Engineer: A tyrosine stands out on one loop of the target, a staphylococcal GAF domain-containing protein, and we have a 68-residue minibinder modelled against it.

Target sequence: MNSVVATGYFNYQAALEEIREEEQFDFAAIALPEDDSHSAVIKWRHASGNLNNRYQLIVLRPGKGLAGLVIRTGSRMIIDDVNTVLSPNDKLSYPIVLSESLTAMVAIPLWHDNRVYGALLLGQRNGRPLPEGSEEIRINHRLGSFRDEIN

Starting binder: RRRRRERLAVRLAGGFAAALEAAARLSRGSNPRRREGLTVRDVEVEVKYPDGTTRAITIRIVQPRDRQ

Here is the predicted structure of the unmutated complex.
């Protein structure tokens, strides 16, 4: 089930792959709620550079997980160094970090019509650092009608 | 465009999830105003795990200065 945002046809998968390559990340993914309800679960709809397809099985409740926090706050979150040993509770709460073996990440809110509809995750593995300027990565005009939080 | 940086330090019992929730909560403590540019907060969280190990996690939160 795709986002209910009425933006017409757009190839989110291809755009995601271009962003991952241009910004030089090992992994990229887009999280979107199942529908517009406040109780909608959040799913990872698209991924590039993924190690496997387990991301498709991840279901996040509203406000949970990295995607849920980004959507709830409307804030970009940057973690330069995720400790490689997550606790069991962390594995349950942040399964994308585990399943994709991420060691650093940038999670960017996807804005549409002054609302946050989703999150873009960009990640690195094996201690590879985040590129300089991760605070300023822009989404406008690259991912359909979505905008980042930077004006 | 000018960015503002703020540094917060917090000690918590709990893991990575607790650190992220604390960082998100602390980032909402500012009095947001509409402005050009960004607010960047570096939240350094020292997390003590039940097994006695301690790890420092830095979470950077980026917001427009006026998010309301």
């Amino acid at each position: 089930m795709n986002s209910v945002v009425a933006t017409g046809y757009f190839n989110y998968q291809a755009a995601l792959e271009e962003i991952r390559e241009e910004e030089q990340f090992d992994f990229a993914a887009i999280a979107l709620p199942e529908d517009d309800s406040h109780s909608a679960v959040i799913k990872w709809r698209h991924a590039s550079g993924n190690l496997n397809n387990r991301y498709q099985l991840i279901v996040l409740r509203p406000g949970k997980g990295l995607a849920g926090l980004v959507i709830r706050t409307g804030s970009r979150m940057i973690i330069d160094d995720v400790n490689t040993v997550l606790s069991p509770n962390d594995k349950l709460s942040y399964p994308i970090v585990l399943s994709e073996s991420l060691t650093a990440m940038v999670a960017i809110p996807l804005w549409h019509d002054n609302r946050v509809y989703g999150a873009l995750l960009l990640g690195q593995r094996n201690g590879r650092p985040l590129p300089e300027g991760s605070e300023e990565i822009r989404i406008n005009h690259r991912l359909g009608s979505f905008r980042d939080e930077i004006n | 465009r000018r960015r503002r940086r703020e540094r917060l330090a917090v000690r918590l019992a709990g893991g990575f999830a607790a650190a992220l929730e604390a960082a998100a909560r602390l980032s909402r403590g500012s009095n947001p105003r509409r402005r050009e540019g960004l607010t960047v907060r570096d939240v350094e969280v020292e997390v003590k795990y039940p097994d006695g190990t301690t790890r420092a996690i830095t979470i950077r939160i980026v917001q427009p200065r006026d998010r309301q």

How do they meet?

Analyst: Every structure and outcome here is a computed prediction, not a measurement. The binder's helix lays F16 and L20 against that tyrosine, Y94, and nearby hydrophobic side chains. Its third strand pairs with target R76 and I78, while its arginines reach target E135 and E136.

Engineer: What does the binder substitution I61L do?

Analyst: It is predicted to boost binding. Both side chains rest on target M77 from the third strand, but leucine branches farther from the backbone and may fit better. Binder S27 also gains contact with target T73 and a hydrogen bond to S75. This mutant becomes the incumbent, the design to beat.

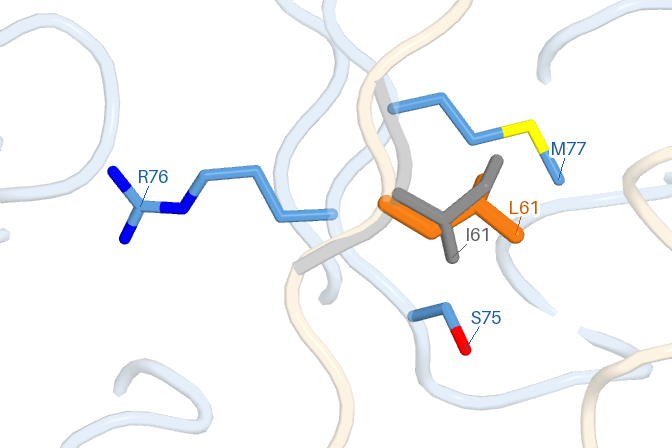
I61L beside target S75, R76 and M77, with the old side chain gray, the new one orange and target residues blue. Dashes in these pictures mark polar contacts in a single prediction; the description keeps to bonds found in a majority of the models.

Engineer: And adding A17G/Q63E?

Analyst: The predicted effect is positive, and both are kept. In the helix, glycine gives up alanine's contact with target Y94 but retains the backbone hydrogen bond to D90. On the third strand, glutamate loses glutamine's hydrogen bond to target S75. Those losses don't explain the gain, and neither substitution can be credited alone.

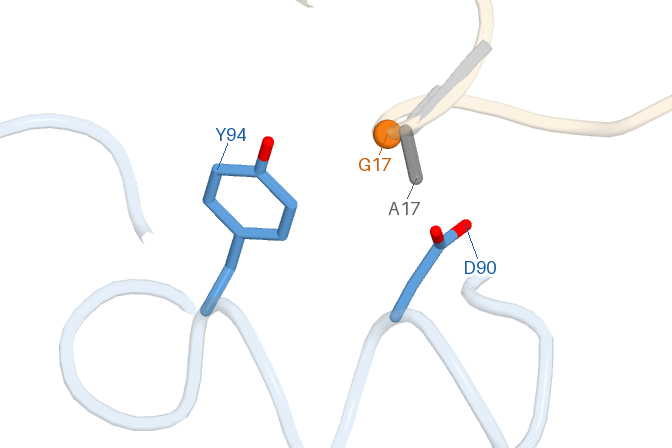
A17G with target D90 and Y94.

Engineer: How about R35P, in a loop?

Analyst: That is a poorer predicted binder, so it is dropped. Neither residue holds a lasting target contact, but binder R65 loses its backbone hydrogen bond with target E149. Proline's rigidity may act indirectly.

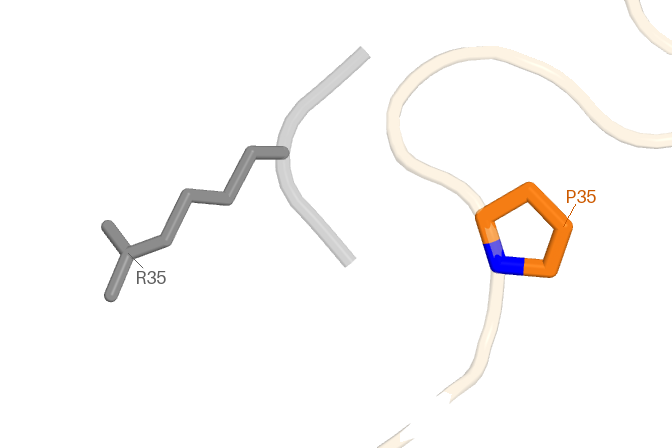
R35P, with the old binder overlaid on the new pose.

Engineer: What about R67F, near the C-terminus?

Analyst: It is predicted to bind far worse. Arginine lies against target W111; with phenylalanine, the model cannot place the binder reliably. A flexible cation may suit that tryptophan and its acidic surroundings better than a rigid, neutral ring.

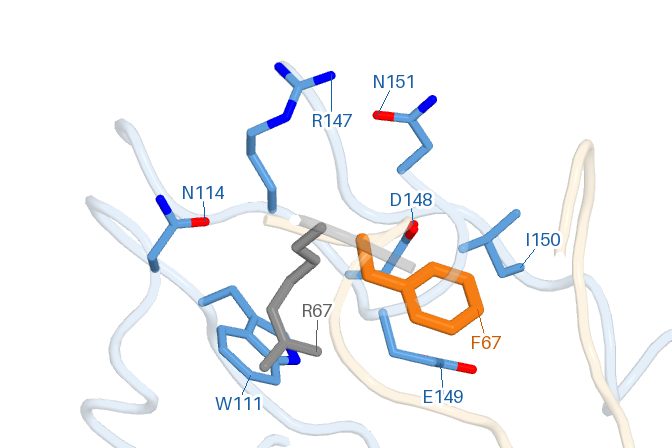
R67F overlaid on the earlier pose, near target W111, D148 and E149.

Engineer: What happens with G14D?

Analyst: The model finds it more likely to bind, making it the incumbent. Neither residue at this loop position keeps contact with the target. Elsewhere, binder P50 gains target V85 and S87, and P32 gains N114, while V62 and P64 lose some contacts. Aspartate might steady the start of the nearby helix, though that is an inference.

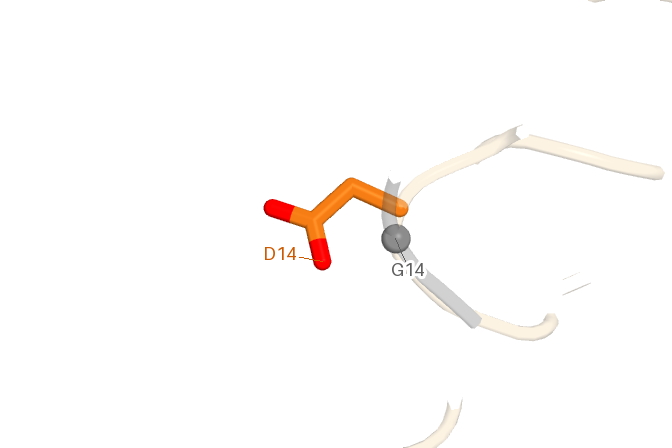
G14D, with no target residue close enough to draw.

Engineer: And L38M/I59L, on the second and third strands?

Analyst: The predicted effect is strongly negative. In the incumbent, L38 rests on target I150 and I59 on target I79, but the mutant has no dependable placement. Both replacements are hydrophobic, so shape may matter, though either could be responsible.

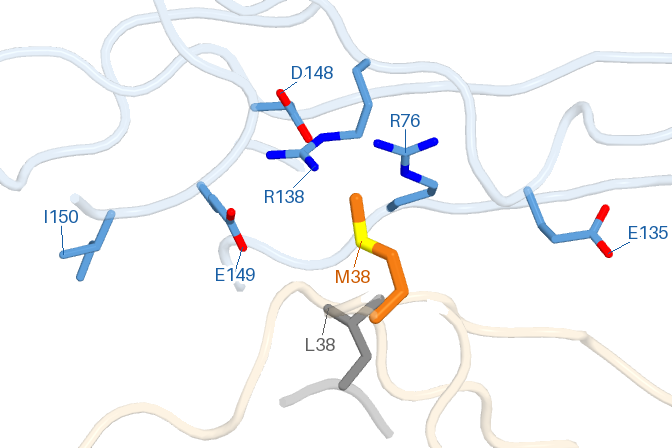
L38M near target E135, E149 and I150.

Engineer: What does S30L do in its loop?

Analyst: It is predicted to diminish binding sharply. Neither side chain engages the target consistently, yet the binder settles differently: F16 trades target V82 for V85, and G17 loses its hydrogen bond to D90. Local contacts don't explain this; perhaps the loop needs a small polar residue.

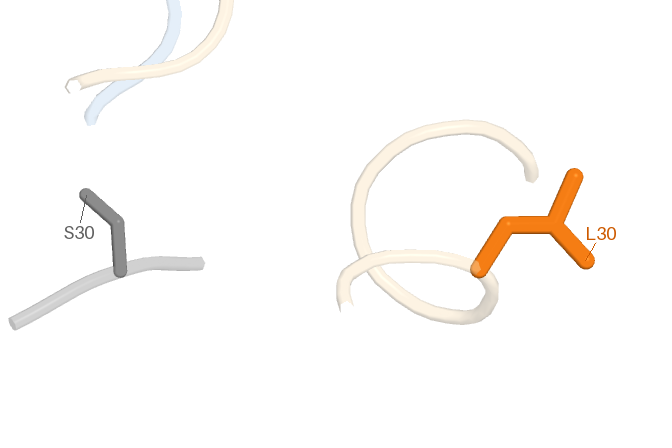
S30L, with the old binder overlaid on the new pose.

Engineer: How does R35P fare now that G14D is present?

Analyst: Predicted binding is essentially unchanged, and the incumbent stays. Arginine here only grazes target W111, D148, E149 and N151. Proline gives that up, while binder N31 picks up W111. Its cost apparently depends on the background, but it helps in neither.

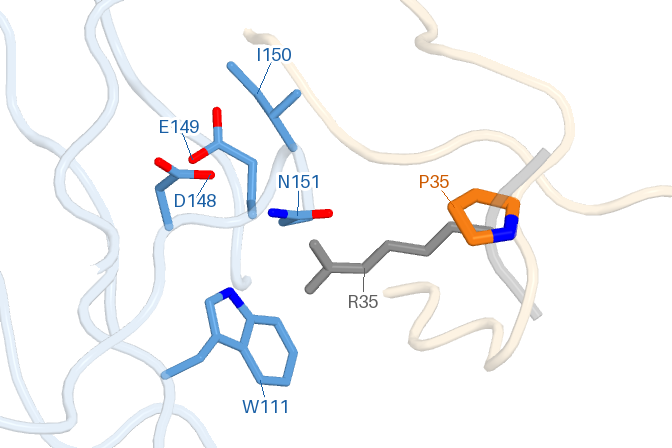
R35P near target W111, D148, E149 and N151.

Engineer: What about L20I, in the helix?

Analyst: This is a much poorer predicted binder. Leucine nestles against target M77, I79 and Y94. Isoleucine meets L69 instead, as the binder moves and G17 switches its hydrogen bond from target D90 to Y94. Branching beside the backbone probably suits this patch, or the helix, less well.

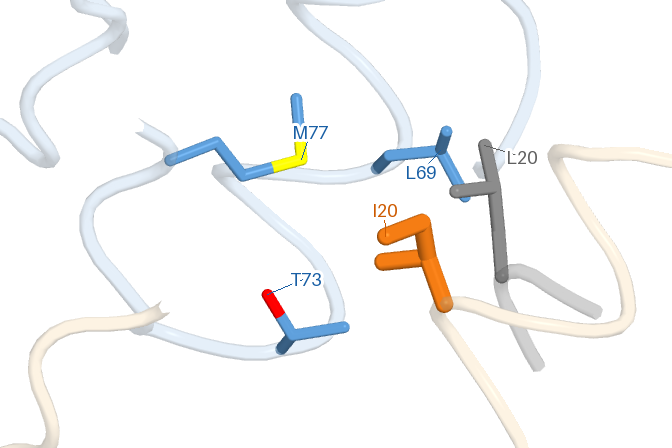
L20I near target L69, T73 and M77, with the old binder overlaid on the new pose.

Engineer: And F16W, one turn earlier?

Analyst: It is predicted to bind worse. Tryptophan keeps phenylalanine's contacts with target V82, L86, Y94 and D90, and reaches V97 and M105 too. However, binder E63 loses a hydrogen bond it makes to target S75 in the incumbent. The larger ring may disturb the overall fit despite touching more.

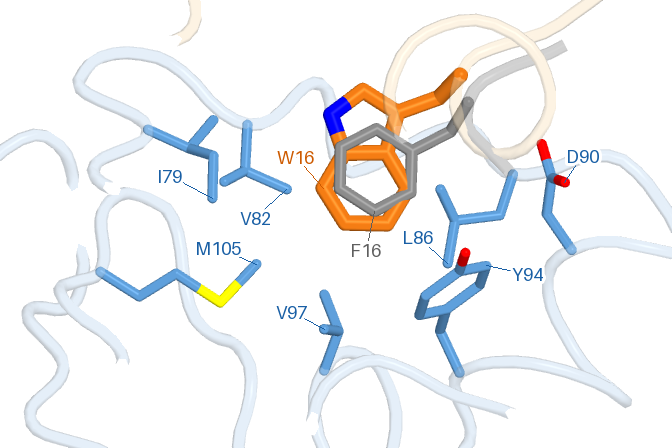
F16W among target V82, L86, Y94, V97 and M105.

Engineer: What comes of G15P/P64R?

Analyst: By the model, it is far less likely to bind. Just before the helix, proline loses glycine's faint contact with target D90. On the third strand, arginine keeps target E149 and adds W111. But the binder is displaced, and R3 loses its salt bridges to target E135 and E136. Both substitutions alter backbone freedom, so either could be the cause.

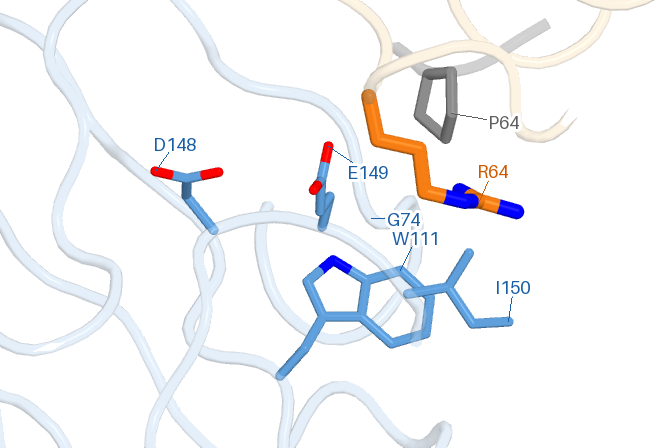
P64R near target W111, D148 and E149.

Engineer: What about L61D?

Analyst: The predicted effect is heavily negative, with no trustworthy arrangement of the complex. Leucine covers target M77, as isoleucine does in the starting design. Aspartate would probably bury a charge against that nonpolar side chain, and it is also a poor strand former.

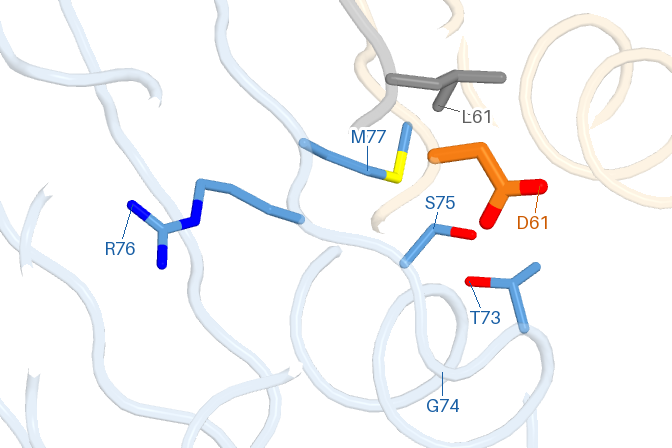
L61D overlaid on the earlier pose, near target S75, R76 and M77.

Engineer: And E21I, back in the helix?

Analyst: It is predicted to diminish binding greatly. Glutamate forms a salt bridge with target R72, whereas isoleucine only leans on R72 and L69. The binder repositions, and F16 leaves target V82. The charge pair may help hold the helix in register.

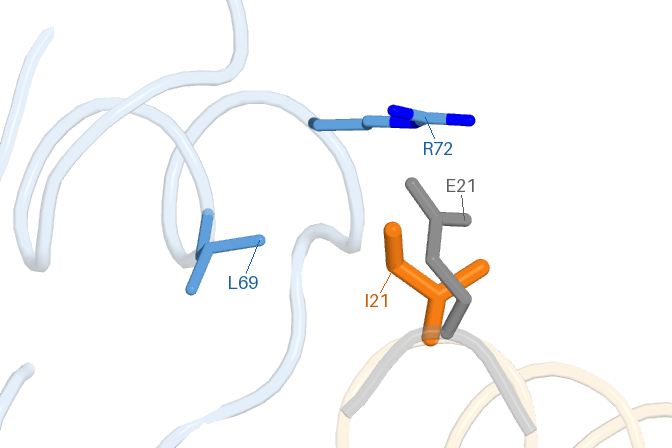
E21I near target L69 and R72, with the old binder overlaid on the new pose.

Engineer: How does R60I fare on the third strand?

Analyst: It makes a poorer predicted binder. Isoleucine preserves the backbone pairing and side-chain contact with target I78, but forfeits arginine's salt bridges to target D80 and E135. That acidic pair likely rewards a long, positive side chain.

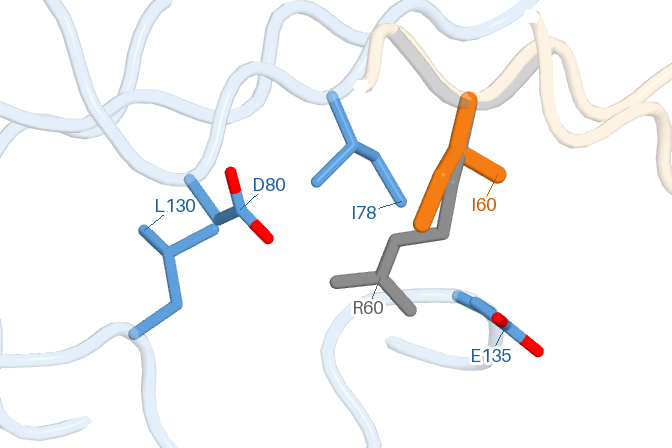
R60I with target I78, D80, L130 and E135.

Engineer: What about T39V/T58S?

Analyst: The predicted effect is about neutral, so neither is adopted. Position 39, on the second strand, has no persistent target contact either way. On the third, threonine and serine alike merely brush target I78, I79 and D80. Such marginal positions may tolerate modest changes.

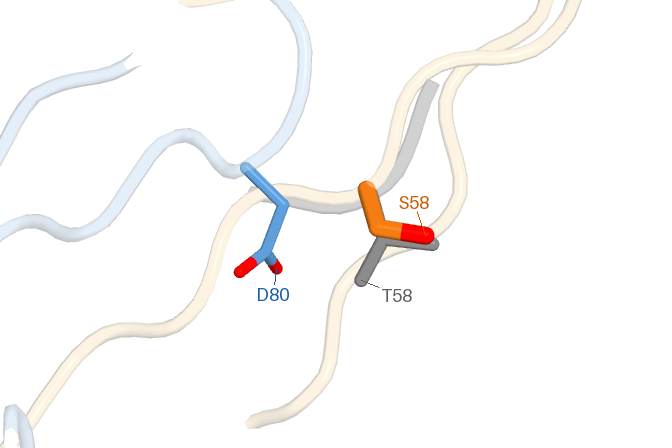
T58S beside target D80.

Engineer: And D51L, in the loop between those strands?

Analyst: It is predicted to bind much worse. Aspartate touches target V85, and leucine loses that contact despite being hydrophobic. Binder P32 also leaves target N114, although P64 gains contacts. Aspartate may support the loop's turn; the contacts alone don't account for so large a drop.

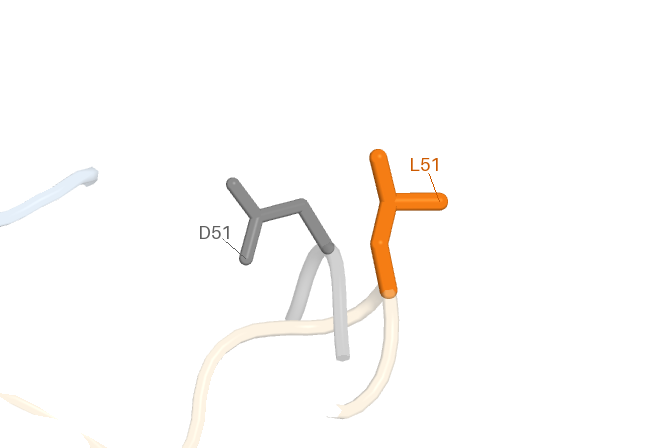
D51L, with the old binder overlaid on the new pose.

Engineer: Which design comes out best overall?

Analyst: The one carrying G14D/A17G/I61L/Q63E. It is predicted to bind far better than the start, and its modelled interface is confident.

Final binder: RRRRRERLAVRLADGFGAALEAAARLSRGSNPRRREGLTVRDVEVEVKYPDGTTRAITIRLVEPRDRQ

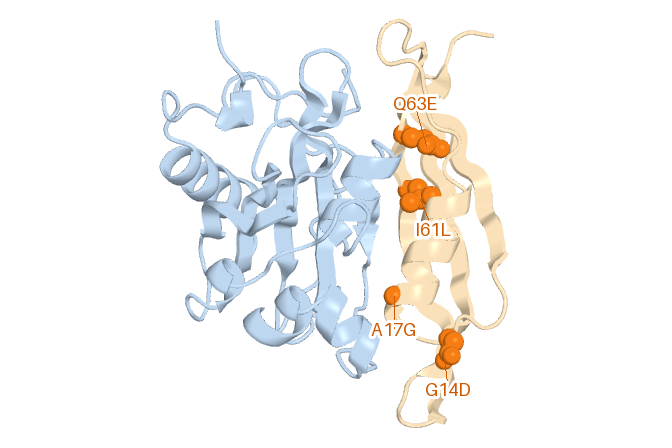
The final complex, with the target pale blue, the binder pale orange and side chains that differ from the start as orange spheres.

Engineer: So what does this target want from a binder?

Analyst: The predictions favor closely fitted hydrophobic side chains: phenylalanine at binder position 16 against target V82, L86 and Y94, leucine at 20 against M77, I79 and Y94, and leucine at 61 on M77. Binder R60 and V62 pair their backbones with target I78 and R76, and L38 and I59 are best left as they are, since changing them together is costly.

Around that core, the model prefers complementary charges: binder E21 for target R72, and binder R60 for target D80 and E135, with binder R3 and R5 also serving the acidic patch. In the loops it favors binder D14, S30, D51 and R67.

The predictions argue against extra bulk at 16, isoleucine at 20, aspartate at 61, and trading salt bridges or those polar loop residues for hydrophobic ones. A side chain that touches more of the target does not necessarily make a better predicted binder.